A protein surface crowded with glutamates poses a chemical problem: carboxylates are well solvated, and a binder must repay the cost of stripping their water. The target here was thioredoxin, at a site where a glutamate-rich loop joins a helix to a strand, and the binder was a nanobody. All structures and outcomes were computed, so statements about binding describe predicted interfaces that no experiment has checked.

Target sequence: MRIEILGTGCPKCKKLEENAVKAVEELEHVEVVKVEDMDKILSYGVMMTPALAIDGKVVSSGKVADVEEIEKLIERAKKWGRGRN

Starting nanobody: QVQLQESGGGLVQAGGSLRLSCAASGNIDSIIKNGWYRQAPGKERELVASITRRGRTKYADSVKGRFTISRDNAKNTVYLQMNSLKPEDTAVYYCAAVRLIRLNENTYRINGYDYWGQGTQVTVSS

A model of the two together, with the target as the first chain:
Amino acid sequence: MRIEILGTGCPKCKKLEENAVKAVEELEHVEVVKVEDMDKILSYGVMMTPALAIDGKVVSSGKVADVEEIEKLIERAKKWGRGRN
Amino acid sequence: QVQLQESGGGLVQAGGSLRLSCAASGNIDSIIKNGWYRQAPGKERELVASITRRGRTKYADSVKGRFTISRDNAKNTVYLQMNSLKPEDTAVYYCAAVRLIRLNENTYRINGYDYWGQGTQVTVSS
Repeated sequence: MRIEILGTGCPKCKKLEENAVKAVEELEHVEVVKVEDMDKILSYGVMMTPALAIDGKVVSSGKVADVEEIEKLIERAKKWGRGRN
Repeated sequence: QVQLQESGGGLVQAGGSLRLSCAASGNIDSIIKNGWYRQAPGKERELVASITRRGRTKYADSVKGRFTISRDNAKNTVYLQMNSLKPEDTAVYYCAAVRLIRLNENTYRINGYDYWGQGTQVTVSS
């Protein structure tokens, strides 16, 4: 699973990163990536940062999702991976 | 790098108690989850208890209410308090850790329980 924090290093972006790292503490086989390049952020179709993407899909934008919300988004994304098989 | 060292195993009579300790050294700030596993002869290694850096705990059904996992951050040590021990608890007990690995300025990785102690024998006599 790949979790991407989309944002240019602002205080809200740093808080989202902190929340995401906490949300993944119970997981295994996960990457958490900061994406700070604006051209790359725009390529996701994101107009408002900070944003969160899971396995290439934007699941939150324009807000600082809290740890519990990120955990829920992760669980929904796991069902997505199973659905593809 | 992380090194883990178990202690506190031994021989105890049924109904007794033991406290296992797992001292961590090396890059301990990167540890985000600790676990205790056990392996009885002829059985697969099983998770007994885990604790995250934020203090969330999980227990195997067979030990709930009898075993307690805890962590002392000042000593970099994780404990397993084992009460009301049964002969079925006889096993080699291993501590293990999951690290948050920083690959570069922008990327963290979490693999799995990649770091293990050597194990400590717990024997519960009837």

Numbering runs sequentially along each chain rather than following an antibody scheme. At the start, the binder's CDR1 and CDR2 loops faced target Glu25, Glu26, Glu28 and Glu71, while CDR3 paired its backbone with the target strand from His29 to Lys34. Each round made swaps in the running best nanobody, and these were carried forward only if they improved on it.

The first round combined Arg53Ser, Glu105Asp and Arg109Gln, and scored below the starting design. Ser53 replaced a salt bridge to target Glu25 with a hydrogen bond, and Gln109 gave up the salt bridge to target Glu31, merely brushing Val30. Asp105 kept its backbone hydrogen bond to target Lys34. Removing positive charge beside an acidic surface was the likely cost.

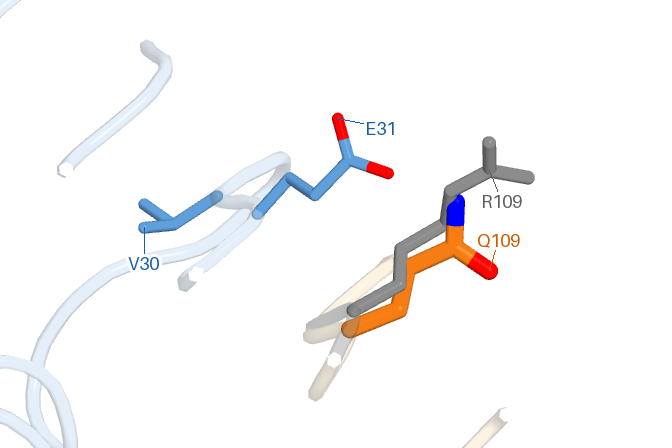
Arg109Gln near target Val30 and Glu31, with the old side chain gray, the new one orange and target residues blue. Throughout, dashed lines are the polar contacts of just the one model drawn; the text goes by what most predictions agree on, which may be fewer bonds.

Thr52Ile and Gly112Arg, in round two, were predicted to destabilize the complex greatly. Thr52 had rested against target Glu26, and Gly112 had grazed target Glu28 and His29. The variant could not be placed reliably. Arginine may have needed more room than the glycine position offered, but no contacts were available to show this.

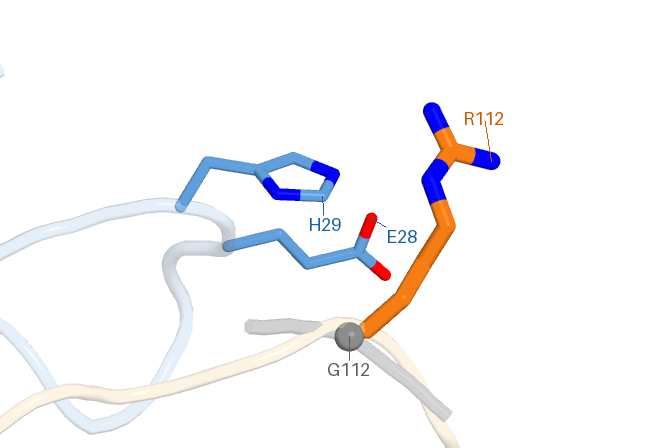
Gly112Arg near target Glu28 and His29.

With Lys58Arg and Asn106Asp, round three scored about level with the running best. Arg58 preserved the salt bridge to target Glu26. Asp106 still paired with the backbone of target Lys34, though it brought a negative charge close to Glu36. The swaps could have been individually harmless or could have offset each other.

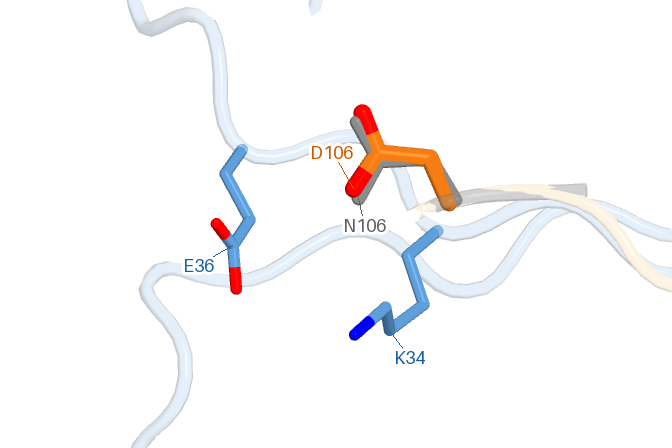
Asn106Asp beside target Lys34 and Glu36.

Round four introduced Asn106Val and Asn111Ser, and the variant was predicted to bind more weakly. Val106 retained the contacts with target Lys34. Ser111 kept backbone pairing with target His29 but lost a further hydrogen bond to it, a possible contributor to the decline.

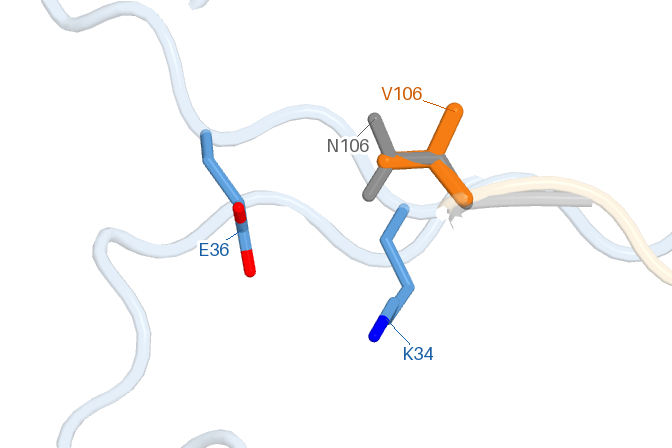
Asn106Val beside target Lys34 and Glu36.

Arg54Tyr, Tyr108Val and Ile110Glu scored far below the running best in round five, leaving no trustworthy pose. Arg54 had formed salt bridges with target Glu25 and Glu71, and Tyr108 had paired with the backbone of target Val32. Ile110 had leaned on target Val24, a nonpolar neighbor poorly suited to glutamate. Any of these changes could have been responsible.

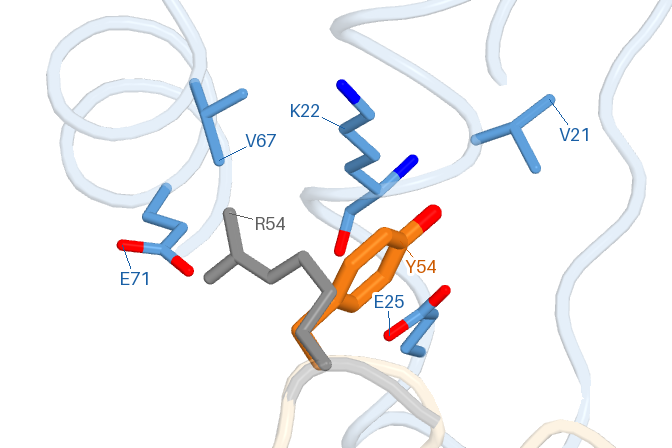
Arg54Tyr laid onto the earlier pose, near target Lys22, Glu25 and Glu71.

Round six brought Arg53Lys, Lys58Arg and Arg102Val, which together were predicted to stabilize the complex. Lys53 only skimmed target Glu25, giving up the salt bridge, while Arg58 maintained the one to Glu26. Arg102 had sat near target Lys34, positive beside positive, whereas Val102 made no lasting contact. Relief of that repulsion plausibly helped: even an acidic site can have a basic corner. All three swaps were carried forward.

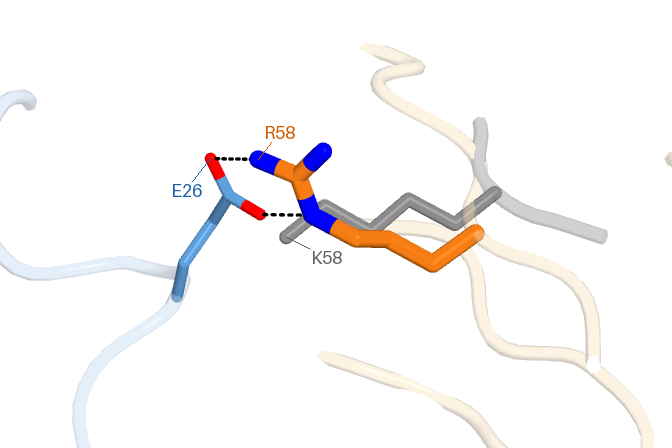
Lys58Arg beside target Glu26.

In round seven, Tyr108Ser with Asn111Gln was predicted to bind far more weakly. In the new running best, the Tyr108 ring lay against target Glu17, Val21 and Val32 and hydrogen-bonded to Glu17. Serine kept only the backbone pairing with Val32. Gln111 also lost its hydrogen bonds to target His29, so both nonpolar cover and strand pairing suffered.

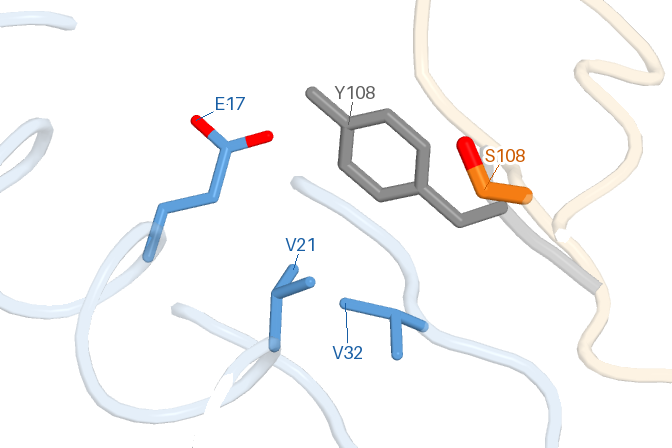
Tyr108Ser near target Glu17, Val21 and Val32.

The swaps of round eight, Arg99Leu and Ile110Val, scored below the running best. Neither residue at position 99 touched the target consistently. The shorter Val110 stayed paired with the backbone of target His29 and Val30 but no longer reached Val24. Elsewhere, binder Arg56 lost its salt bridge to target Glu71. Reduced charge and reduced packing were both possible causes.

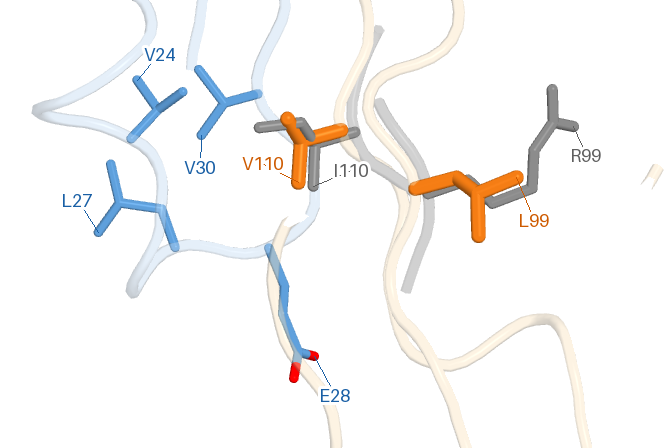
Ile110Val and Arg99Leu, with target Val24, Leu27, Glu28 and Val30.

Round nine paired Lys33Asn with Asn106Asp and scored far below the running best, with no dependable pose. Binder Lys33 had hydrogen-bonded to the backbone of target Glu26 and formed a salt bridge with Glu28. Since Asp106 had been tolerated in round three, suspicion fell on the short, neutral Asn33.

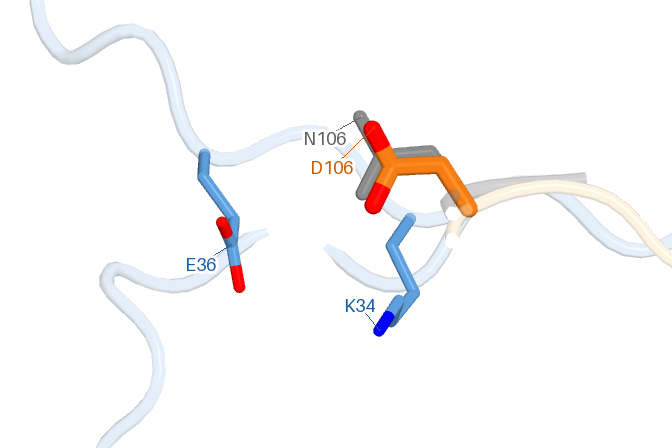
Asn106Asp near target Lys34 and Glu36.

Tyr108Phe and Asn111Asp left predicted binding essentially unchanged in round ten. Phe108 lost contact with target Glu17 but covered Val21, Val24 and Val32, suggesting that the ring mattered more than its hydroxyl. Asp111, like the earlier serine, kept only backbone pairing with target His29, so the extra hydrogen bond was not essential. Binder Arg109 also lost its salt bridge to target Glu31 without a net penalty.

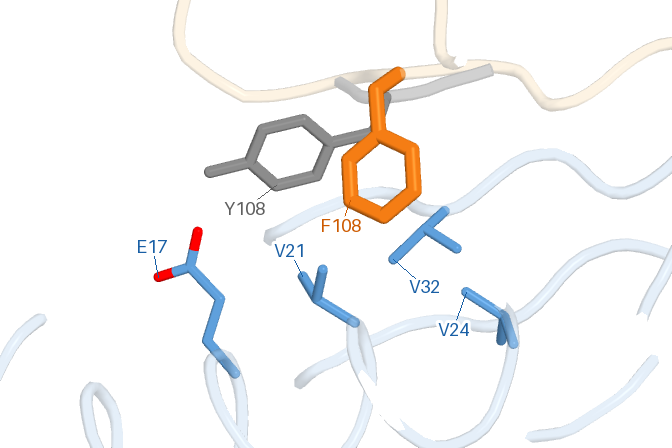
Tyr108Phe among target Glu17, Val21, Val24 and Val32.

Round eleven tried Tyr108Phe, Arg109Asn and Tyr113Phe, and was predicted to destabilize the complex severely. Phe108 sat as in the previous round, and Phe113 settled against target Glu28, which tyrosine had scarcely reached. Asn109 touched target Glu31 without a salt bridge, while binder Ile32 and Arg54 lost contacts with target Glu25. Losing the charge at 109 may have mattered, although round ten cautioned against blaming that bridge alone.

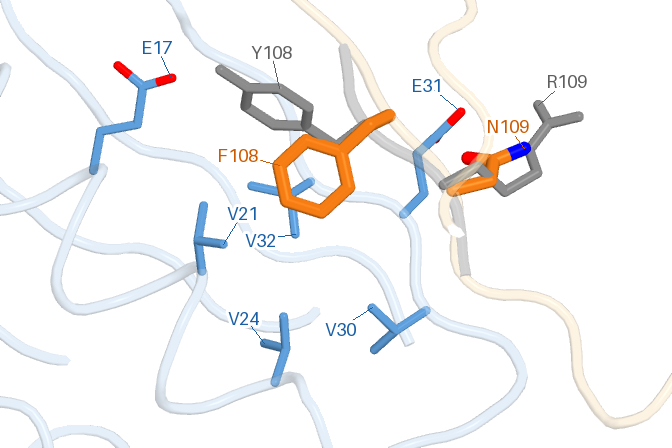
Tyr108Phe and Arg109Asn, with target Val21, Val24, Glu31 and Val32.

Lys33Arg and Asn106Tyr, in round twelve, were predicted to make the nanobody bind more tightly. Arg33 kept the salt bridge to target Glu28 and extended its hydrogen bonding from the backbone of Glu26 to that of Glu25 and Leu27. A guanidinium group can donate in several directions, which suits a loop presenting carbonyl oxygens. Tyr106 stayed paired with target Lys34 and rested against Glu36. Both swaps were kept, and their shares of the gain remained unresolved.

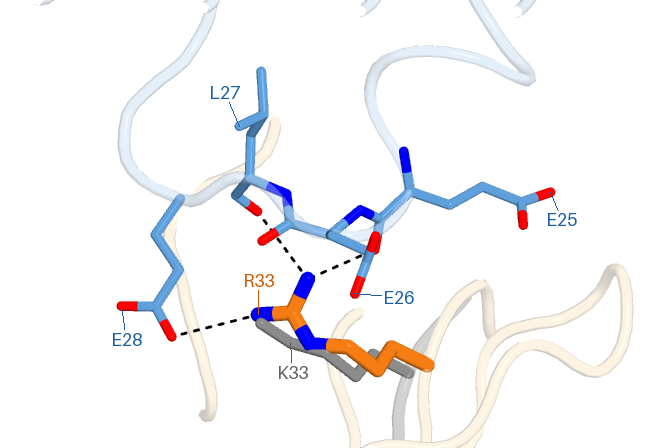
Lys33Arg beside target Glu25, Glu26, Leu27 and Glu28.

Round thirteen combined Thr52Ile with Ile110Val and scored above the running best. Ile52 gave up a hydrogen bond to target Glu25 but stayed against Glu25 and Glu26. Val110 again lost target Val24 while keeping its backbone pairing, and binder Arg54 gained contact with target Val67. These contacts did not clearly explain the gain. Both swaps were carried forward despite having appeared in unfavorable rounds, which suggested that their earlier partners or the surrounding sequence had mattered.

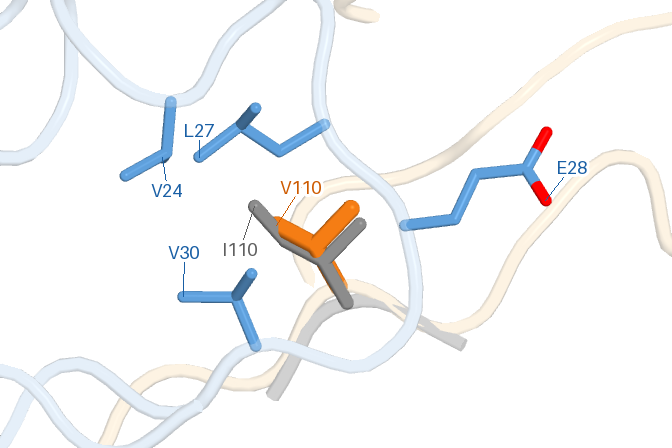
Ile110Val near target Val24, Leu27, Glu28 and Val30.

In round fourteen, Arg33Phe, Lys53Ile and Arg54Asn were predicted to weaken binding drastically, and no reliable pose emerged. Lys53 had made little contact, but Arg33 had engaged the target's acidic loop, and Arg54 had bridged target Glu25 and Glu71. None of the replacements could supply a positive charge, which was the likeliest explanation.

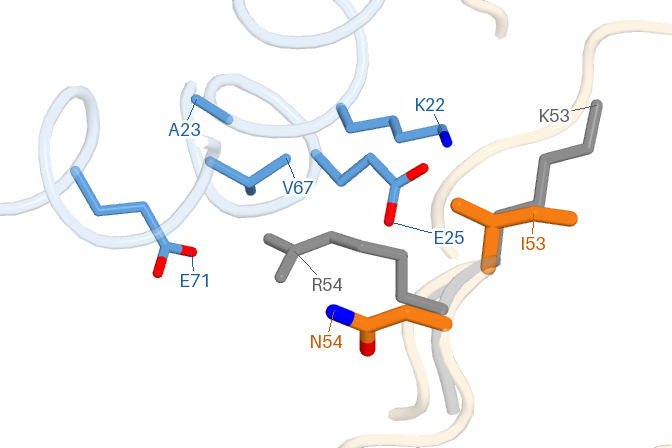
Arg54Asn and Lys53Ile laid onto the earlier pose, near target Lys22, Glu25 and Glu71.

Arg33Met, Arg56His and Tyr108Met scored far below the running best in round fifteen, again without a credible pose. Methionine lacked both the hydrogen-bond donors of Arg33 and the flat ring of Tyr108. Histidine, short and mostly neutral, was probably a poor substitute for the Arg56 salt bridges to target Glu26 and Glu71.

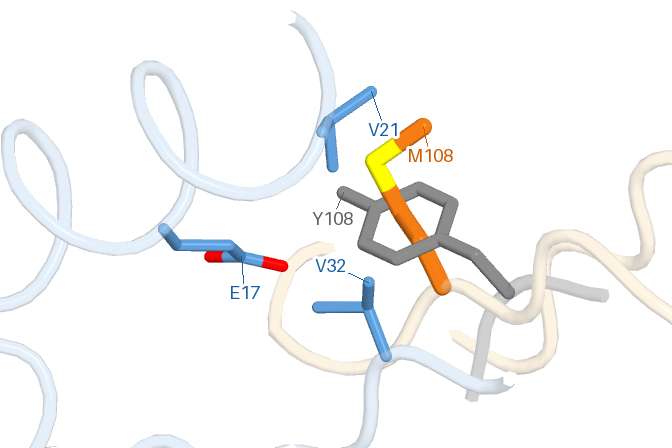
Tyr108Met near target Glu17, Val21 and Val32.

Round sixteen made Leu100Ser, Leu103Ile and Arg109His, with a large predicted destabilization. Ser100 abandoned the leucine's contact with target Val21, and Ile103 lost a marginal touch on target Glu31. His109 lay against Glu31 without a salt bridge. Binder Ile32, Arg54 and Tyr108 also lost contacts, suggesting a disturbance that spread across the interface.

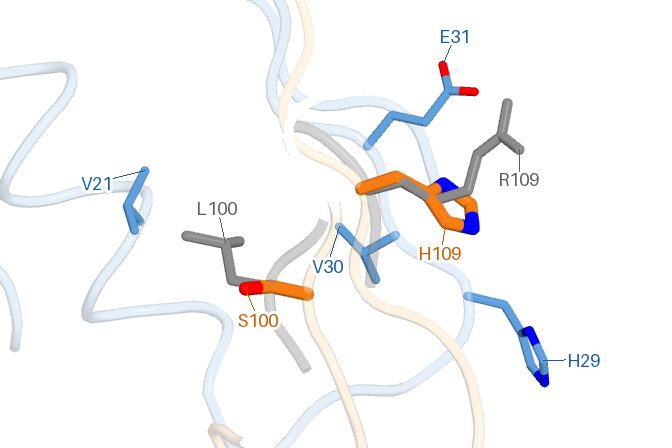
Arg109His and Leu100Ser, with target Val21, Val30 and Glu31.

The overall best came from round thirteen. It carried Lys33Arg, Thr52Ile, Arg53Lys, Lys58Arg, Arg102Val, Asn106Tyr and Ile110Val, had a confidently modelled interface, and scored far above the start.

Final nanobody: QVQLQESGGGLVQAGGSLRLSCAASGNIDSIIRNGWYRQAPGKERELVASIIKRGRTRYADSVKGRFTISRDNAKNTVYLQMNSLKPEDTAVYYCAAVRLIVLNEYTYRVNGYDYWGQGTQVTVSS

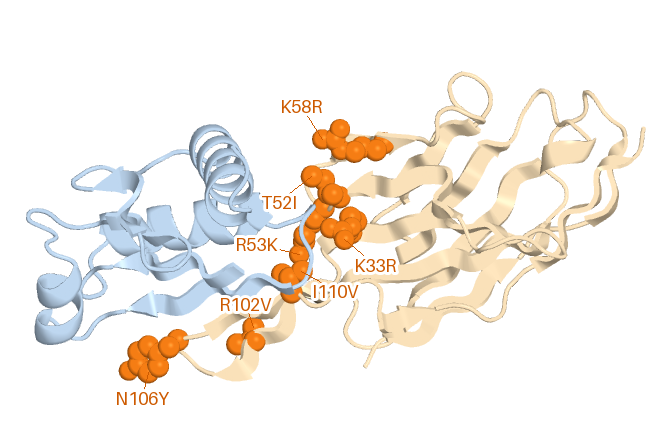
The final complex, with the target pale blue, the binder pale orange and side chains that differ from the start as orange spheres.

For this target, the predictions favored long, positive side chains facing the glutamates: arginine at binder position 33 for target Glu28 and the loop backbone, at 54 and 56 for Glu25, Glu26 and Glu71, and at 109 for Glu31, with arginine or lysine at 58. They favored an aromatic ring at binder 108 and a nonpolar residue at 100 over target Val21, along with intact backbone pairing from binder 106, 108, 110 and 111. Isoleucine or valine could serve at 110, depending on context.

Because swaps always came in groups, these preferences were inferences. The predictions argued against neutralizing binder 33, 54, 56 or 109, removing the ring at 108, putting an acid at 110 or a bulky residue at 112, and placing positive charge beside target Lys34.